# Side-chain substitutions in a minibinder for FliW

The target is the flagellar assembly protein FliW from Ignavibacteriota.

Target sequence: MKIQNKQFGEIEFEQNSVIKFDEGLLGFEELKQFLLITEKDGFFFWLTSIDQPEIIFPLFSIKLLNEELKPLESVEPFGIVKLDKEPQNITINLKAPVFIDQDNKIGYQKIVENEEYPVDYPLFTNN

Starting binder sequence: MLTVEQVKRFVAKMDPERAEFYARLIEAREAGDEDAIARLRENGPEGTESLADFLEMFFRALQ

Modelled complex:
Amino acid sequence: MKIQNKQFGEIEFEQNSVIKFDEGLLGFEELKQFLLITEKDGFFFWLTSIDQPEIIFPLFSIKLLNEELKPLESVEPFGIVKLDKEPQNITINLKAPVFIDQDNKIGYQKIVENEEYPVDYPLFTNN
Amino acid sequence: MLTVEQVKRFVAKMDPERAEFYARLIEAREAGDEDAIARLRENGPEGTESLADFLEMFFRALQ
Repeated sequence: MKIQNKQFGEIEFEQNSVIKFDEGLLGFEELKQFLLITEKDGFFFWLTSIDQPEIIFPLFSIKLLNEELKPLESVEPFGIVKLDKEPQNITINLKAPVFIDQDNKIGYQKIVENEEYPVDYPLFTNN
Repeated sequence: MLTVEQVKRFVAKMDPERAEFYARLIEAREAGDEDAIARLRENGPEGTESLADFLEMFFRALQ
């Protein structure tokens, strides 16, 4: 199976690599099949739509930002990243985290009802 | 915000060779030792380029 986009070029994958989002993502409820692309040791993960390969959600692990989170077996919490050319403007959405279970190949997004989890949490400090 | 200490703890959990490499690279960046940074990156273990690039961006943001 193959898809293509400007960021990664041609991506060849097996059906068992597909992560299913039965309810899609907020604002993209029709997109239900994704690949999770990363680089060795990389901190960014790229949740790439199979049906619309030009649509890519940059993800960052919430566990890196909150080490007191207990791991839930195979489910990892991520925040969607708003990238910017200036690192100090890069933010992560902690209000609506994306949860991915790579063992079972499922994912979902939930809104967290906690005032301490903003939509635009700064990822890097600004001197 | 992501801190230097959080990054240090994360890389320390990697295999010993990569953990040592990233620890040295972080120390060199904290010291502003551009010659040490260059030497470390030139001789780095295979597959370390992506995180090394991230560290460059991260420390630039700390400036």

All structures and binding effects here are computational predictions, with no experimental measurements behind them.

## R9E and M57Q

Combining R9E and M57Q decreases predicted affinity relative to the reference, initially the starting binder. The variant has no reliable pose. Reversing binder Arg9's charge presumably turns its salt bridge with target Glu67 into repulsion, while glutamine replaces a helix 4 methionine packed against the target's nonpolar Pro87 and Phe124. Either could be costly.

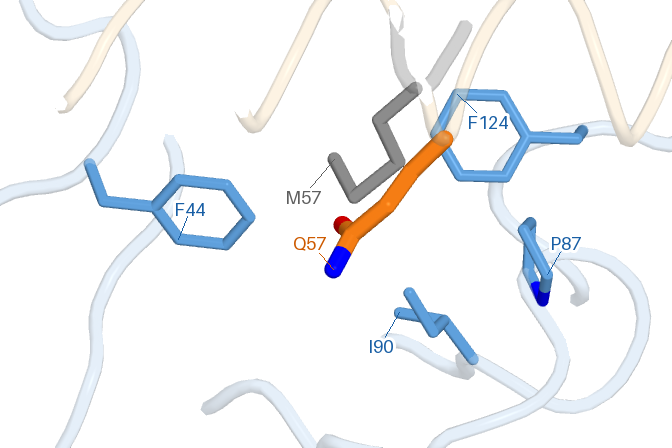
M57Q near target Pro87 and Phe124, with the old side chain gray, the new one orange and target residues blue. These views use one predicted model apiece and draw its polar contacts as dashes; the text follows the consensus of the predictions, so the two can differ.

## L2M and R9D

With L2M and R9D, predicted affinity decreases and the placement becomes uncertain. In the reference, binder Leu2 lies against target Phe60 and Leu65. Methionine stays hydrophobic, so putting an acid near target Glu67 is the likelier problem, though the effects are not separated.

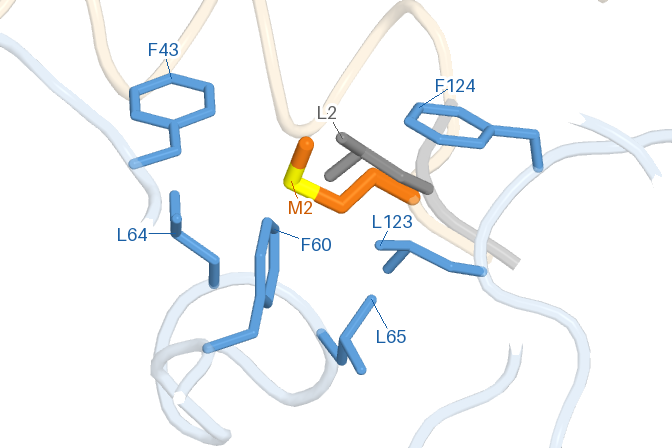
L2M, overlaid on the reference pose, near target Phe60 and Leu65.

## F54L

F54L decreases predicted affinity, leaving no dependable binding geometry. Binder Phe54, on helix 4, nestles among target Phe43, Phe44, Phe60 and Phe124. Leucine is smaller and lacks a ring, so it probably fits this aromatic cluster less snugly.

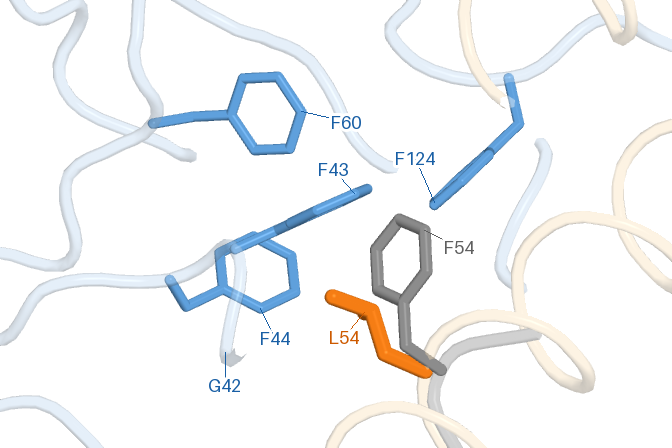
F54L, overlaid on the reference pose, among target Phe43, Phe44, Phe60 and Phe124.

## Q6K

Predicted affinity increases with Q6K, which becomes the reference. On binder helix 1, Gln6 hydrogen-bonds to the backbone of target Leu64 and Leu65; lysine keeps only the Leu65 bond. Its charge may suit nearby target Glu67, although no salt bridge appears. Packing also shifts elsewhere, with binder Met57 reaching target Ile90.

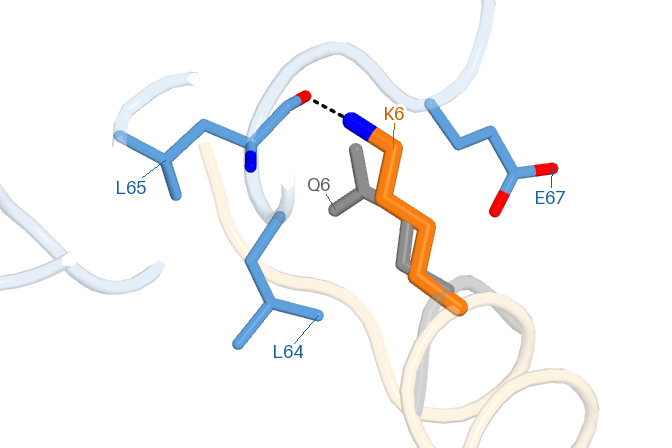
Q6K beside target Leu64, Leu65 and Glu67.

## R9Y and F58W

Together, R9Y and F58W sharply decrease predicted affinity, and no clear pose emerges. Tyrosine cannot form the salt bridge that binder Arg9 can offer target Glu67, and tryptophan may crowd the spot where binder Phe58 meets target Phe124.

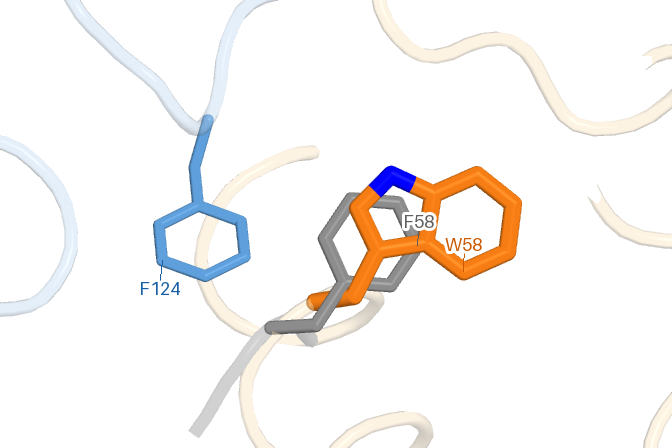
F58W next to target Phe124.

## M1P and F10R

The pair M1P and F10R increases predicted affinity, and both are carried forward. At the binder's N-terminus, Met1 touches target Thr125, whereas proline also reaches Tyr121 and Phe124. In helix 1, Arg10 keeps phenylalanine's contact with target Phe43 but gives up Leu64. The broader terminal packing may help, but neither substitution is tested alone.

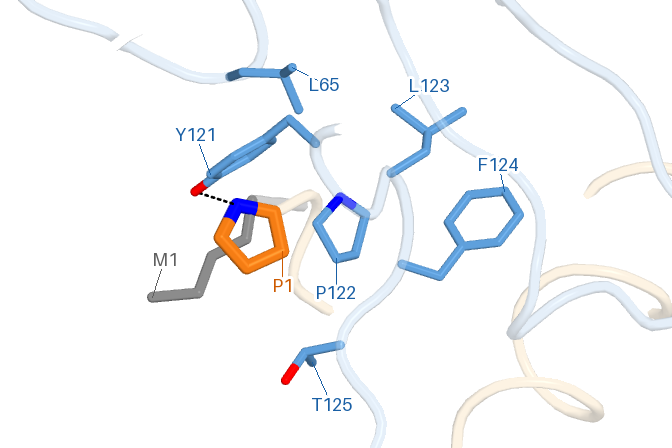
M1P beside target Tyr121, Phe124 and Thr125.

## R18K

R18K brings a decrease in predicted affinity. Binder Arg18, on helix 2, forms a salt bridge with target Asp41 and leans on Lys40 despite their like charges. Lysine keeps the bridge but leaves Lys40, and binder Leu2 loses target Leu64. The lost packing may outweigh any relief from repulsion.

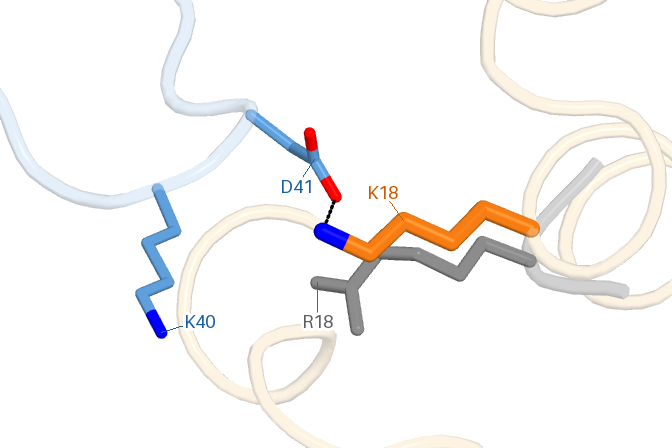
R18K near target Lys40 and Asp41.

## S50A and L62Q

Predicted affinity increases when S50A accompanies L62Q, giving a new reference. Binder Ala50 still packs against target Glu39, without serine's hydrogen bond. Binder Leu62 has no persistent contact in the preceding reference, while glutamine hydrogen-bonds to the backbone of target Phe124. That bond and alanine's preference for helices are both plausible contributors.

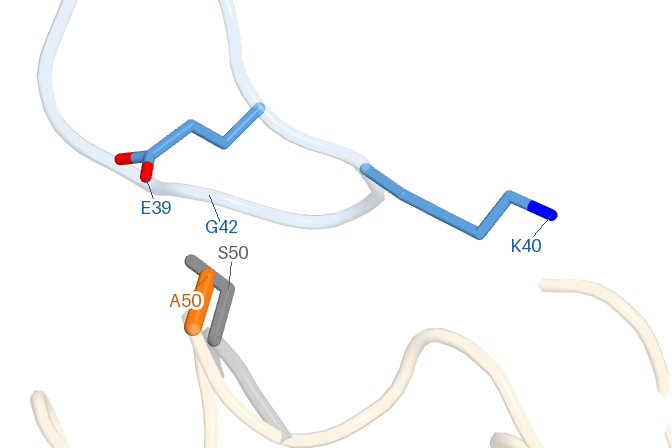
S50A near target Glu39, Lys40 and Gly42.

## M14I and L51S

M14I with L51S produces a large decrease in predicted affinity. Binder residue 14 touches target Asp41 as either methionine or isoleucine. On helix 4, Leu51 packs against target Asp41 and Phe43, but serine offers only a hydrogen bond to the Asp41 backbone. Uncovering Phe43, which binder Leu2 also leaves, may cost more than this bond repays.

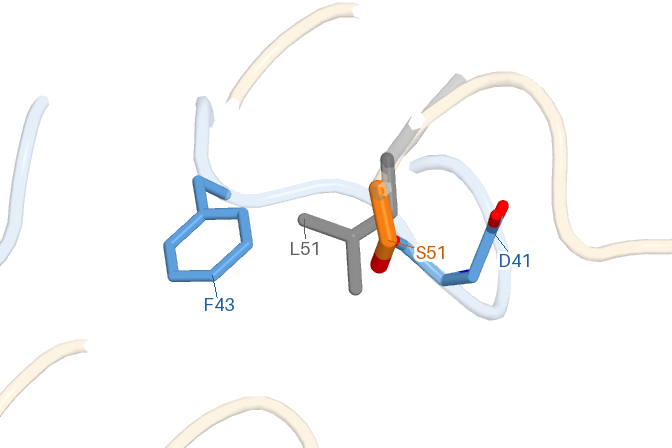
L51S beside target Asp41 and Phe43.

## A61Q

A61Q greatly decreases predicted affinity, and the complex cannot be modelled with confidence. Binder Ala61, late in helix 4, sits against target Pro87 and Phe124. A methyl group suits close nonpolar packing, whereas glutamine probably needs more room and a polar partner.

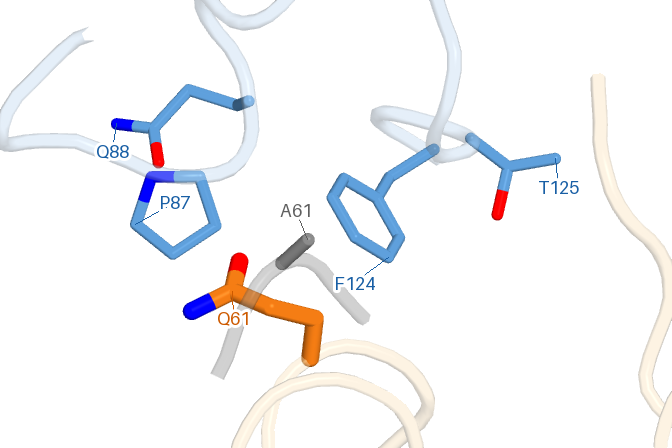
A61Q near target Pro87, Gln88 and Phe124.

## M57A

A steep decrease in predicted affinity follows M57A, with no trustworthy pose. Binder Met57 spans target Phe44, Pro87, Ile90 and Phe124. Alanine likely leaves a gap in this hydrophobic patch. The earlier M57Q variant is consistent with a need for both length and nonpolar character.

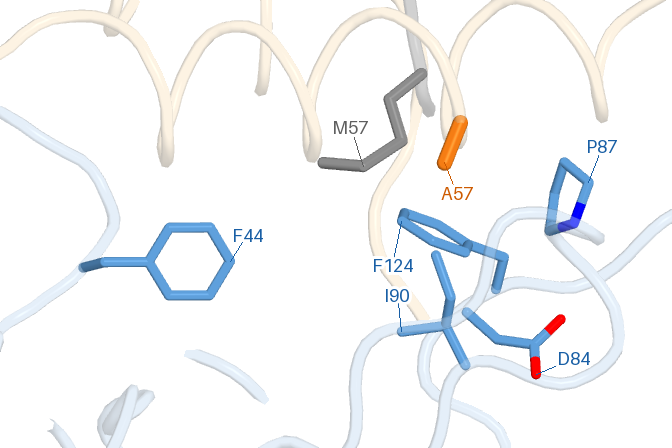
M57A facing target Phe44, Pro87, Ile90 and Phe124.

## P1E and F54W

Introducing P1E and F54W decreases predicted affinity substantially and leaves the binding mode unresolved. Glutamate adds charge where binder Pro1 rests on target Tyr121, Phe124, Thr125 and Asn126. Tryptophan may overfill the target's aromatic cluster, which, given F54L, could be selective for phenylalanine's shape.

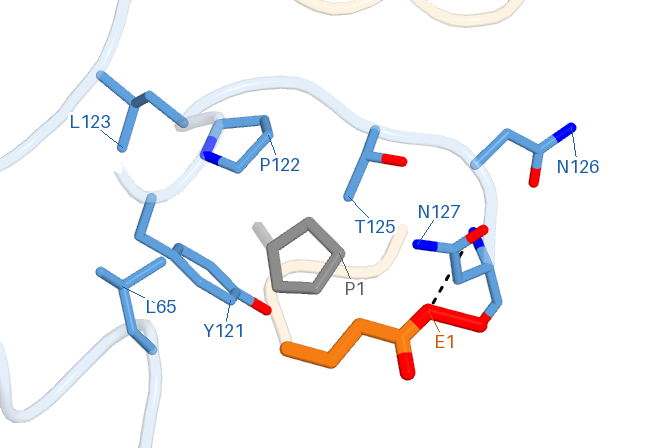
P1E near target Tyr121, Thr125 and Asn126.

## P1I

On its own, P1I causes a large decrease in predicted affinity. Binder Ile1 touches the same target residues as proline and even adds a backbone hydrogen bond to target Tyr121. The contacts do not explain the result.

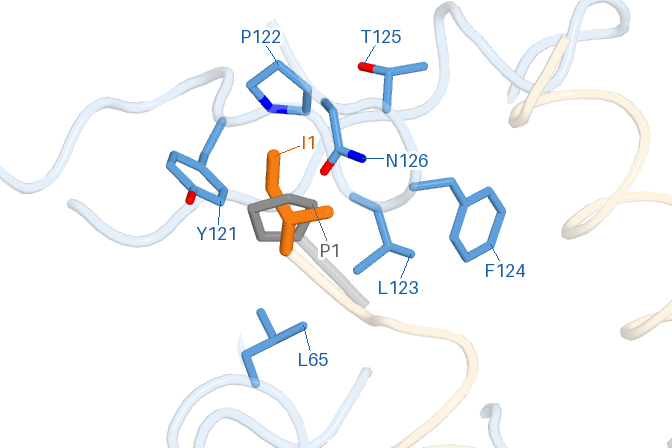
P1I beside target Tyr121, Phe124, Thr125 and Asn126.

## M14Y

Predicted affinity decreases steeply with M14Y, and the binder finds no convincing position. Its Met14, in the loop after helix 1, lies against target Asp41. A rigid aromatic ring may fit there less readily than flexible methionine.

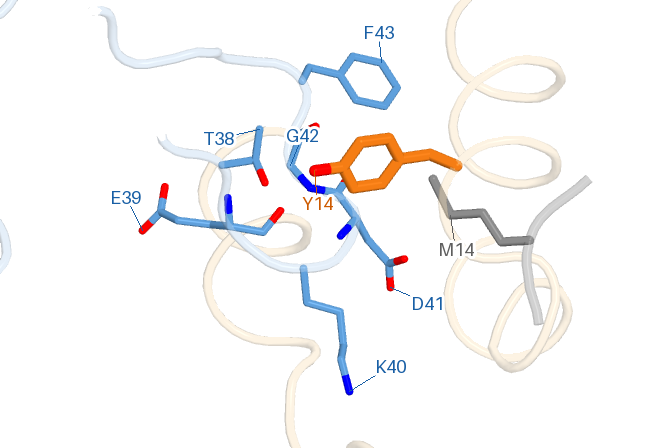
M14Y, overlaid on the reference pose, near target Lys40, Asp41 and Phe43.

## G47Q and L51K

For G47Q plus L51K, the decrease in predicted affinity is large and the pose unreliable. Binder Gly47 only grazes target Lys40 and Asp41, but glutamine could crowd them or restrict the binder's loop. Lysine puts a charge where binder Leu51 covers target Phe43, possibly the greater cost.

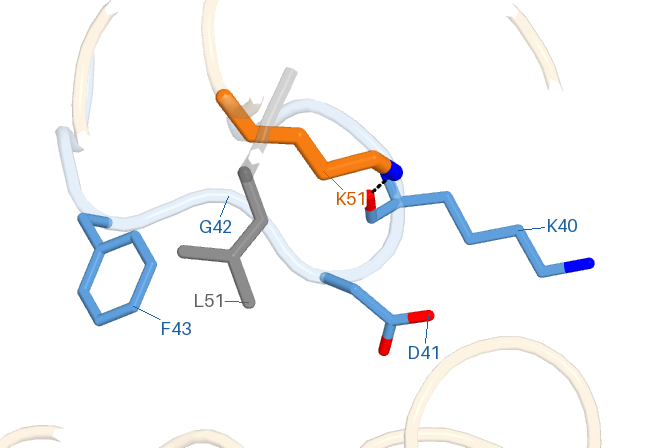
L51K near target Asp41 and Phe43.

## P1I and L51R

P1I paired with L51R strongly decreases predicted affinity, again without a settled pose. Arginine replaces binder Leu51's nonpolar packing surface near target Asp41 and Phe43 with a longer, charged group. Because P1I is already very unfavorable alone, the variant says little about arginine itself.

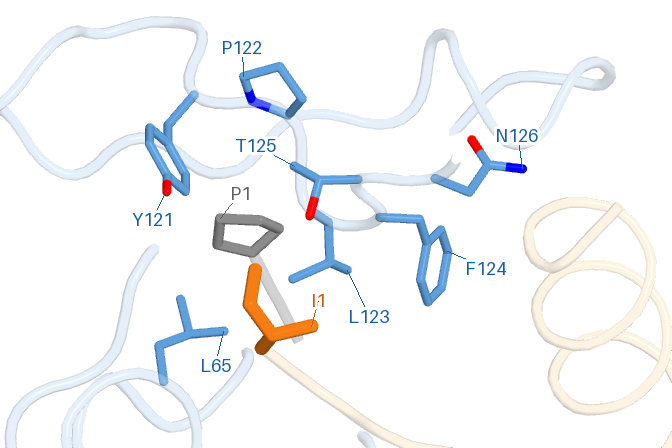
P1I near target Tyr121, Phe124 and Thr125.

## R10Y and F58M

R10Y and F58M leave predicted affinity essentially unchanged, so the reference stands. Binder Tyr10 adds target Leu64 to arginine's Phe43 contact, and Met58 packs on target Phe124 as phenylalanine does. Binder Ala61 gains target Gln88, but Leu2 and Gln62 lose their contacts with target Phe124. These changes may cancel.

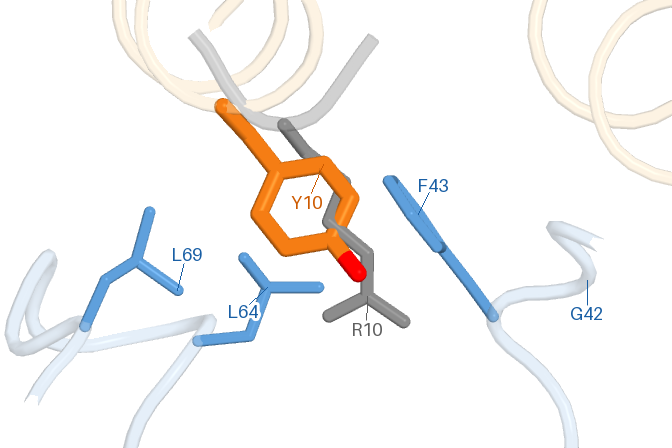
R10Y near target Phe43 and Leu64.

## L2M and F58M

With L2M and F58M, predicted affinity increases, and both are kept. Binder Met2 retains leucine's packing on target Phe43 and Phe60 and its backbone hydrogen bond with Leu123, but releases Leu64 and Phe124. Binder Met58 still meets target Phe124.

Elsewhere, binder Lys6 and Arg10 gain hydrogen bonds to the backbones of target Leu64 and Gly42, respectively, and Ala61 reaches target Gln88. Flexible methionines may let the interface settle, though neither can be credited alone. This outcome also points toward R9D as the liability in the earlier L2M variant.

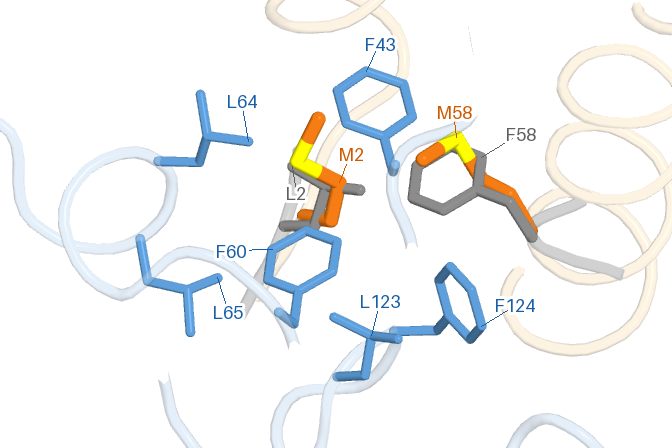
L2M and F58M near target Phe43, Phe60, Leu123 and Phe124.

## The final design

The best design overall carries M1P, L2M, Q6K, F10R, S50A, F58M and L62Q. Its predicted affinity is far higher than the starting binder's, and its interface is modelled with confidence.

Final binder sequence: PMTVEKVKRRVAKMDPERAEFYARLIEAREAGDEDAIARLRENGPEGTEALADFLEMMFRAQQ

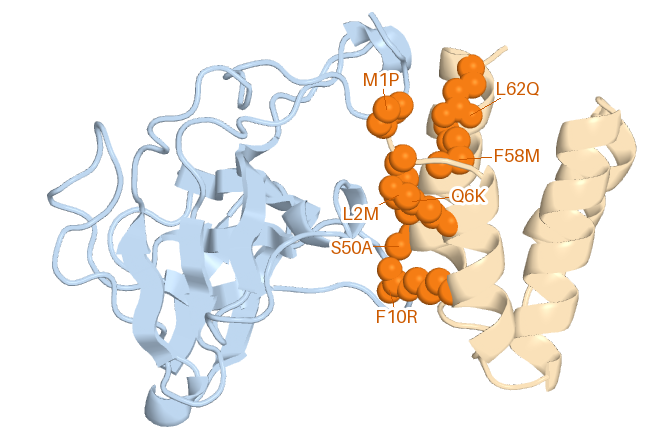
The final complex, with the target pale blue, the binder pale orange and side chains that differ from the start as orange spheres.

## What FliW wants from a binder

The predictions favor closely fitted hydrophobic side chains over target Phe43, Phe44, Phe60, Pro87 and Phe124. Binder helix 4 supplies most of them: phenylalanine at 54, a long methionine at 57 and a small alanine at 61, each supported by a single substitution. Leu51 also appears important, although it is only changed in pairs. Methionines at 2 and 58 are favored together.

Around this core, the models prefer binder Pro1 against the target's C-terminal loop and Met14 and Arg18 at target Asp41, where Tyr22 also hydrogen-bonds. Binder Lys6, Arg10 and Gln62 supply hydrogen bonds to the target backbone, though position 10 appears to tolerate aromatic residues too.

The predictions argue against resizing binder residues 54, 57 or 61, making 51 polar or charged, and placing isoleucine at 1 or tyrosine at 14. Acids at binder position 9, near target Glu67, also look unfavorable, although that evidence comes from paired substitutions and Arg9 forms no salt bridge in the final model.